Researcher: The target is an HTH LytTR-type domain-containing protein from Paenibacillus, possibly just one domain of it.

Its sequence is: MYVSVTRSVEGIGMESIHVDDILFLETSQSRILVHTKDGVYYVPNTLERWMRAFGSIGQQFEMVDRCSIANLNRVRRIDPVWCRLYFDDNPSEGAKPCNVARSHYRKVANKIEEIRKA

The starting design, a 68-residue minibinder, is: NDEERVRRIKEAFLRLVLEEDEEAKKERKVLLREVEAFLKNPNLKPKDRKYLEKMKKDLEELIEEDEQ

Predicted structure:
């Protein structure tokens, strides 16, 4: 499944990326950033709309912060000390972490364990 | 088959929910009718029915917002 994104905040440089390549989305300065291993892209709408849409198609995205949703299927390592999700097996080499609010951590960690058991 | 129809509907839904152009707004109504017709299939797997019901609700909300 593919998502239309842009390379700039102005909406220039339309591209299609695969949903499975998305690591996490976040709001920054009233924009939605889409994080992949290859870079950062921009999309319209709200995080709430995106999370509901992903849920309706069975993609395992979860609100991890008031400003972020993470693709739980892409999580490779969880850091309970710093409340971070890592999407790489070797996070010390250009790791792109997703911060998890402490209030959300247990719910998020439990859902990741459920996905791994399935 | 039903599995391919479910996959195609999911792909259309994701594109149409997240795109804001006027063509997408018109196509949301078409997709809603397709989802409603498919929900009448008594042989739908429970998980597919669950996802289609969520899609129906989301499309109905988007269409209402489009008409404001």
């Amino acid at each position: 499944m593919y998502v239309s994104v842009t390379r700039s905040v102005e909406g220039i440089g339309m591209e299609s990326i695969h949903v499975d390549d998305i690591l996490f989305l976040e709001t920054s300065q009233s924009r939605i950033l889409v994080h992949t291993k290859d870079g950062v892209y921009y999309v319209p709408n709200t995080l709430e709309r995106w999370m509901r849409a992903f849920g309706s198609i069975g993609q395992q995205f979860e609100m991890v912060d008031r400003c972020s949703i993470a693709n739980l299927n892409r999580v490779r390592r969880i850091d309970p000390v710093w409340c971070r999700l890592y999407f790489d097996d070797n996070p010390s080499e250009g790791a792109k972490p997703c911060n998890v609010a402490r209030s959300h951590y247990r719910k998020v960690a439990n859902k990741i364990e459920e996905i791994r058991k399935a | 088959n039903d599995e391919e129809r479910v996959r195609r509907i999911k792909e259309a839904f994701l594109r149409l929910v997240l795109e804001e152009d006027e063509e997408a707004k018109k196509e949301r109504k078409v997709l809603l009718r397709e989802v409603e017709a498919f929900l009448k299939n008594p042989n739908l797997k429970p998980k597919d029915r669950k996802y289609l019901e969520k899609m129906k609700k989301d499309l109905e909300e988007l269409i209402e917002e489009d008409e404001q």

Where does it sit?

Modeller: Mainly against the target's helical stretch from Arg49 to Ile57, reaching nearby Met1, Asn45 and Gly58. The binder uses its first and third helices and a loop. Every structure and change in binding here is a prediction, not a measurement.

Researcher: Each trial edits the template, meaning the best design so far. What does E11D do in the first helix?

Modeller: Predicted binding is about the same, so the template stays. Glu11 only grazes the target's Met1. The shorter Asp rests against it and keeps the negative charge.

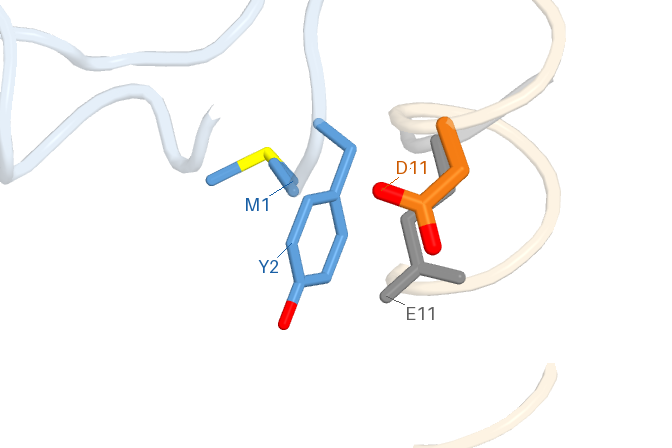
E11D beside the target's Met1 and Tyr2, with the old side chain gray, the new one orange and target residues blue. Each close-up shows one of several predicted models, with close polar atoms joined by dashes; only those that persist from model to model count as bonds in the text.

Researcher: And L18N/E61F?

Modeller: The pair is predicted to bind worse, with no reliable placement. In the template, Leu18 lies against the target's Trp50, and Glu61 forms a salt bridge with its Arg52. Either a polar Asn or an uncharged Phe could be unsuitable there.

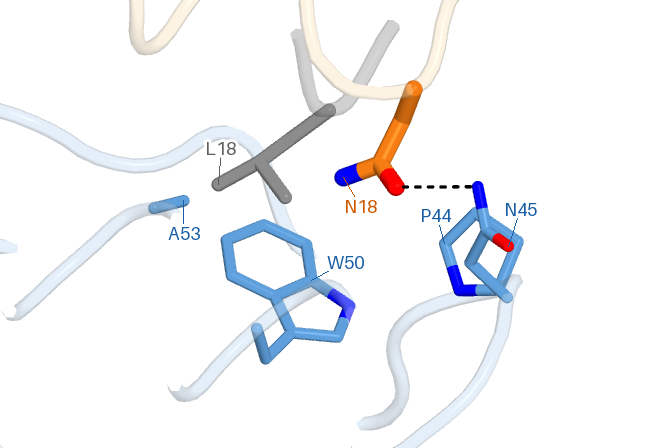
L18N with the target's Pro44, Asn45, Trp50 and Ala53.

Researcher: What about K10R?

Modeller: It comes out behind in the prediction. Lys10 touches the target's Met1 and Ile57 and hydrogen-bonds to the Ile57 backbone. Arg keeps the charge, so its broader tip may be the problem, but its pose is too uncertain to tell.

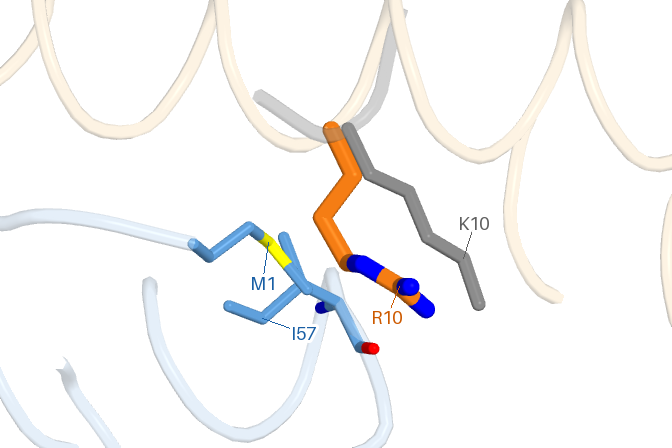
K10R laid onto the earlier design's pose, near the target's Met1 and Ile57.

Researcher: Y51V, in the third helix?

Modeller: The modelled interaction gets weaker. Tyr51 lies over the target's Gly58, where the absence of a side chain lets a ring approach closely. Val may be too short to reach, though no dependable pose emerges.

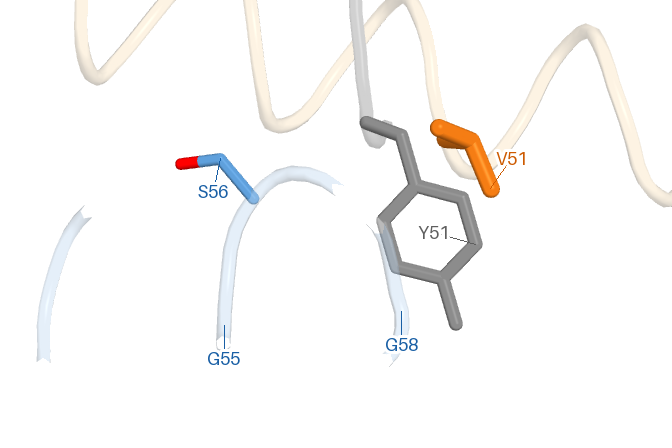
Y51V with the target's Gly55, Ser56 and Gly58.

Researcher: How does E11K fare?

Modeller: It is predicted to weaken binding, and the placement becomes uncertain. Glu11's faint contact with the target's Met1 hardly explains that, although reversing the charge may matter.

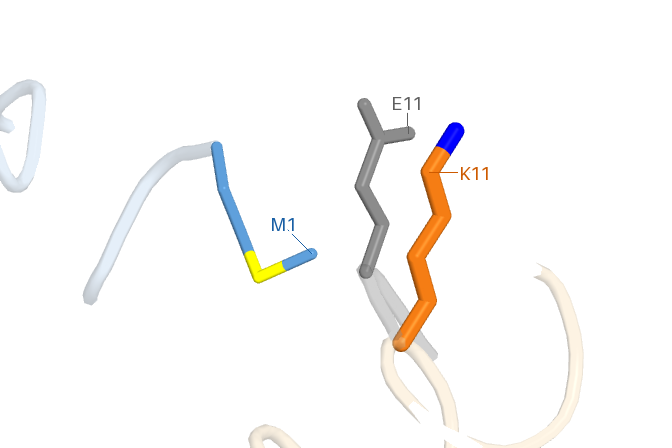
E11K next to the target's Met1.

Researcher: And E11L/F13K?

Modeller: This is predicted to bind worse, without a trustworthy pose. Besides changing the peripheral Glu11, it removes the Phe13 ring that covers the target's Ala53, Ser56 and Ile57. The pair alone cannot show which edit matters.

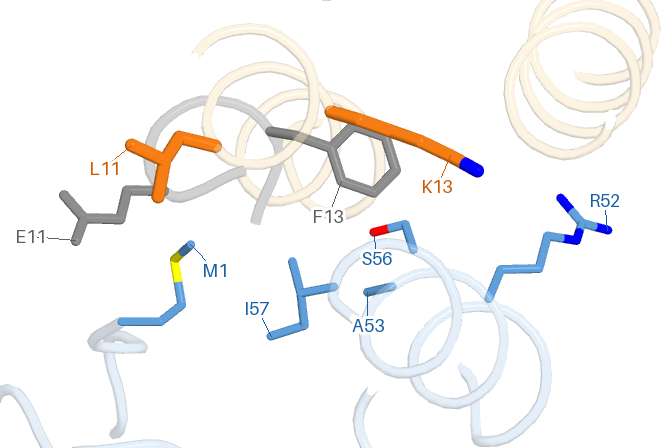
E11L/F13K with the target's Met1, Arg52, Ala53, Ser56 and Ile57.

Researcher: What happens with F13V/L62R?

Modeller: The modelled interaction weakens and the pose is unresolved. Val offers less surface than Phe13. Leu62 touches the target's Arg49, so an Arg there could bring like charges together. Either might contribute.

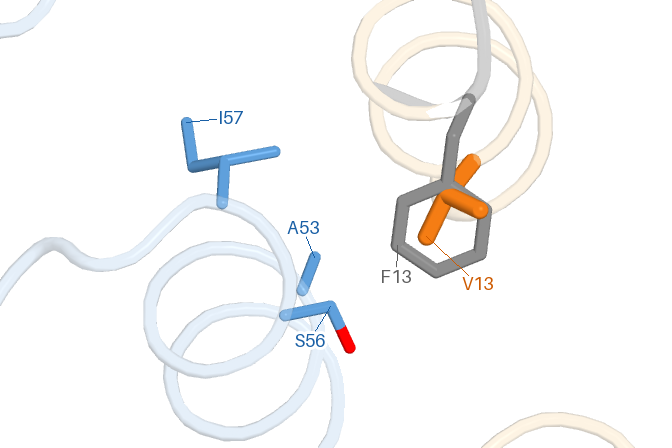
F13V with the target's Ala53, Ser56 and Ile57.

Researcher: And F13K alone?

Modeller: It also falls behind in the prediction, with no settled pose, so this edit is costly even without E11L. The largely nonpolar patch around the target's Ala53 and Ile57 probably suits a ring better than a charged chain.

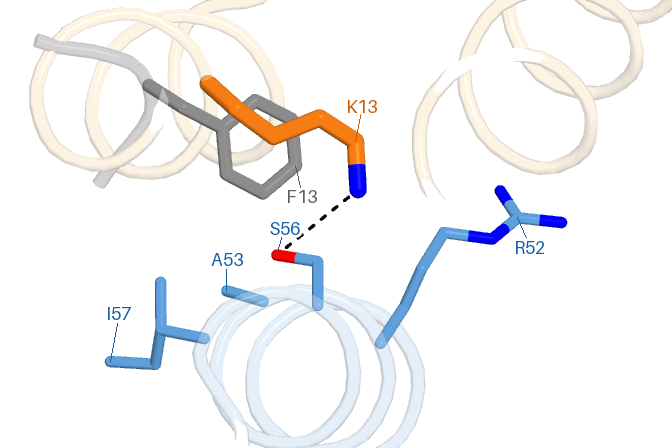
F13K with the target's Arg52, Ala53, Ser56 and Ile57.

Researcher: What about E20L/E65K?

Modeller: Together they are predicted to weaken binding, and the binder cannot be placed reliably. Glu20, in the loop, hydrogen-bonds to the target's Asn45, while Glu65 pairs with its Arg49. Leu cannot make that side-chain bond and Lys could repel Arg49, but their effects are not separated.

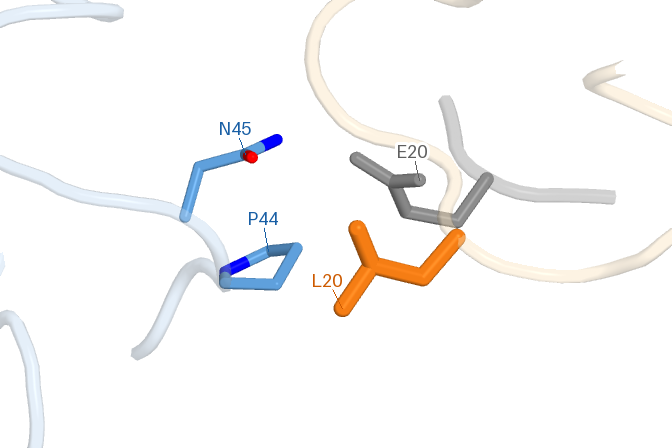
E20L near the target's Pro44 and Asn45.

Researcher: How does E19Y/I63V do?

Modeller: It is predicted to bind better and becomes the template. Glu19 has no stable contact, whereas Tyr19 reaches from the loop to the target's Met14. Position 63 has no lasting contact as either Ile or Val. The binder's Glu61 gains a salt bridge to Arg49, while Phe13 and Val17 lose some packing. The new ring is a plausible cause, but it is not tested alone.

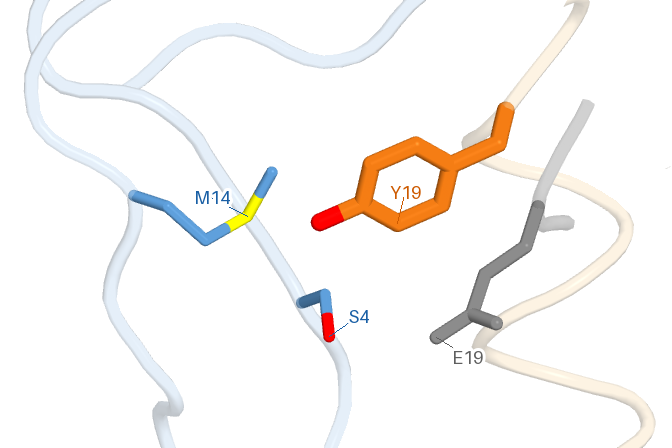
E19Y with the target's Ser4 and Met14.

Researcher: What does E11Q do on that template?

Modeller: It comes out far ahead in the prediction and is carried forward. In this template, Glu11 already touches the target's Met1 and hydrogen-bonds to the Tyr2 backbone. Gln keeps both and also nestles against Tyr2. A neutral amide may be easier to bury there than a charge.

Elsewhere, the binder's Phe13 regains Ser56 and Ile57 and its Leu18 gains Ala53, although Leu14 loses some packing and Glu61 its bridge to Arg49.

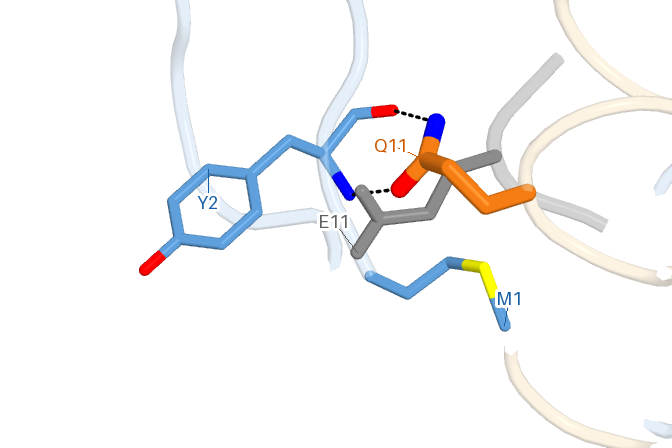
E11Q with the target's Met1 and Tyr2.

Researcher: And Q11M?

Modeller: The modelled interaction gets weaker, so Gln stays. Met still touches the target's Met1 but loses both the packing and the hydrogen bond with Tyr2. That suggests a polar tip matters here as well as length.

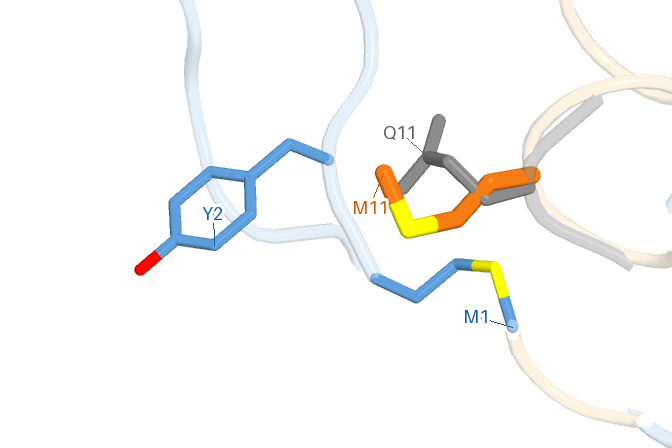
Q11M with the target's Met1 and Tyr2.

Researcher: What about L18M/L62I?

Modeller: It is predicted to bind far worse. Leu18 sits against the target's Arg49, Trp50 and Ala53, with a backbone hydrogen bond to Asn45. Met18 instead meets Ser4, Val5, Met14 and Pro44, and the binder's Tyr19 loses its hold on Ser4. Ile62 makes firmer contact with Arg49 than Leu does. The interface appears to shift, though neither edit can take the blame alone.

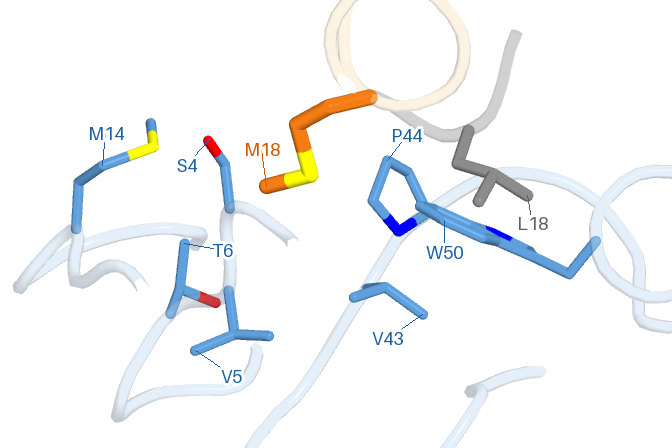
L18M, with the old binder laid onto the new pose, near the target's Ser4, Val5, Met14, Pro44 and Trp50.

Researcher: And Y19H/K54D?

Modeller: This lands far behind in the prediction. Tyr19 by now hydrogen-bonds to the target's Ser4 backbone and touches Ser4, Pro44 and Trp50. His keeps most of that but trades Trp50 for Met14. Asp54 loses the contact Lys54 has with the target's Ser56, and the binder's Lys10 and Phe13 also lose interactions with Ile57. Either shorter side chain could be responsible.

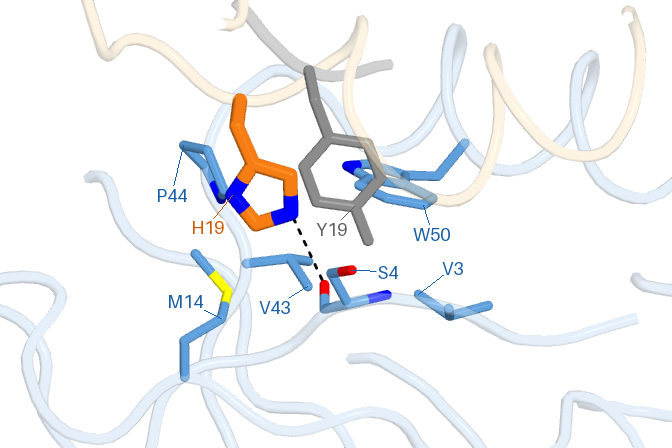
Y19H with the target's Val3, Ser4, Met14, Pro44 and Trp50.

Researcher: What does D58M do in the third helix?

Modeller: It is predicted to strengthen binding and joins the template. Asp58 has a salt bridge to the target's Arg52 and a hydrogen bond to Ser56. Met gives up both and lies along Arg49 and Arg52. Arginine has a hydrocarbon stem, and covering it may be worth more than exposed polar bonds. The binder's Arg7, Leu14 and Val17 also gain contacts with Met1, Phe54 and Arg49, respectively.

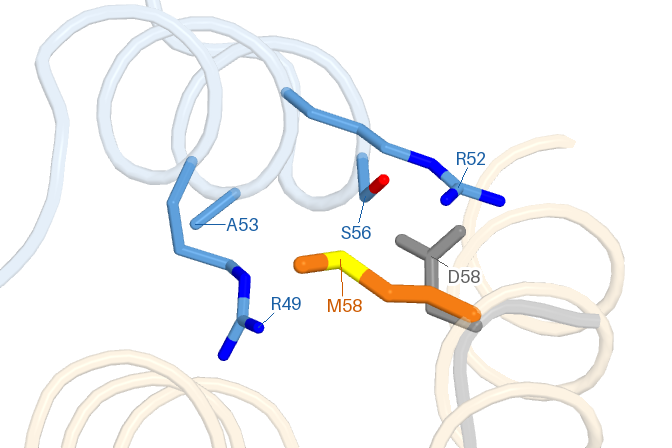
D58M with the target's Arg49, Arg52, Ala53 and Ser56.

Researcher: How about V17F, in the first helix?

Modeller: It is predicted to bind worse. Val17 hydrogen-bonds through its backbone to the target's Arg49. Phe replaces that with packing against Arg49 and Ala53, while the binder's Leu14 loses Ala53 and Phe54 and its Arg7 loses Met1. The bulky ring may push the helix away.

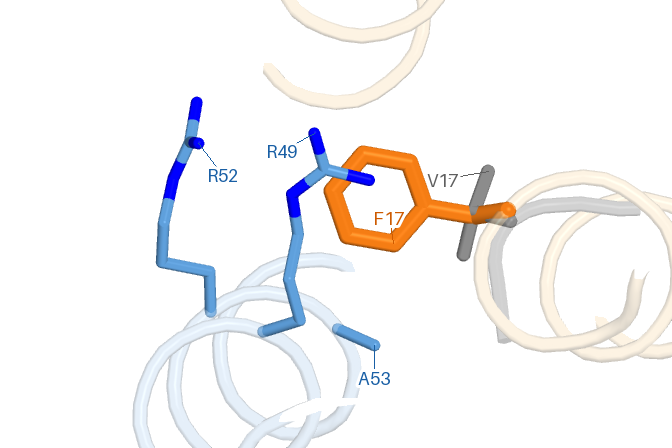
V17F with the target's Arg49, Arg52 and Ala53.

Researcher: And E20A?

Modeller: Predicted binding is essentially unchanged, and the template keeps Glu20. Ala gives up a hydrogen bond to the target's Asn45 and a salt bridge to Arg49, so those bonds seem to add little net benefit, perhaps because water competes for them.

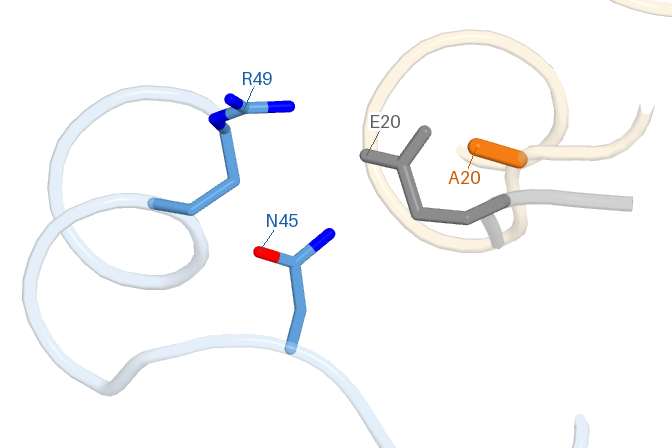
E20A with the target's Asn45 and Arg49.

Researcher: What about E20P/K57W?

Modeller: It comes out about level in the prediction and is not adopted. Pro20 exchanges the same polar bonds for contact with the target's Pro44. Binder position 57 only brushes Arg52, whether Lys or Trp. The binder's Leu14 loses Phe54, but its Arg28 is no longer close to the like-charged Arg49, so small effects may cancel.

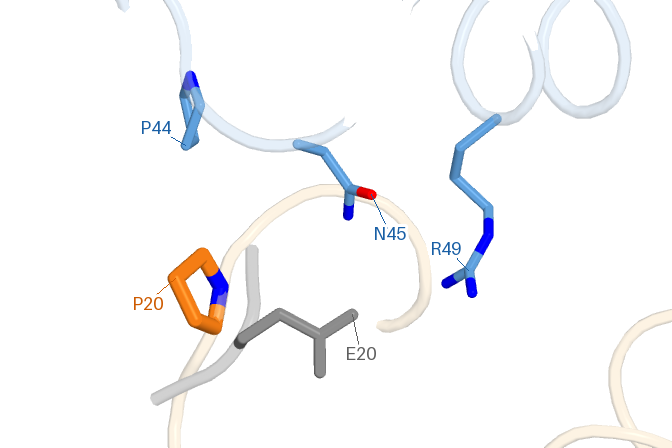
E20P with the target's Pro44, Asn45 and Arg49.

Researcher: Which design is best overall?

Modeller: The one carrying E11Q/E19Y/D58M/I63V. It is predicted to bind far better than the start, with a confidently modelled interface.

Its sequence is: NDEERVRRIKQAFLRLVLYEDEEAKKERKVLLREVEAFLKNPNLKPKDRKYLEKMKKMLEELVEEDEQ

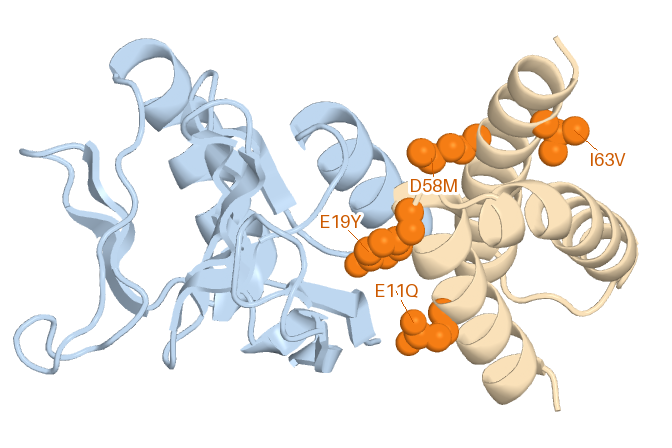
The final complex, with the target pale blue, the binder pale orange and side chains that differ from the start as orange spheres.

Researcher: So what does this target want from a binder?

Modeller: The predictions favor nonpolar cover over its helical patch, with well-placed hydrogen bonds to its backbone. The binder's Phe13, Leu14 and Leu18 cover the surface around Trp50, Ala53 and Ile57. Its Tyr51 supplies a ring over Gly58, and its Met58 a flexible, nonpolar chain along Arg49 and Arg52.

For backbone bonds, they favor Lys10 to the target's Ile57 and a neutral, polar Gln11 to its Tyr2. Tyr19 links to Ser4 and touches Trp50, though its benefit is never isolated. Position 20 tolerates losing its polar bonds.

On the binder, they argue against Arg at 10, Lys or Met at 11, Lys at 13, a bulky ring at 17 and a short Val at 51. Changing Leu18 also looks risky, although that evidence comes only from paired edits.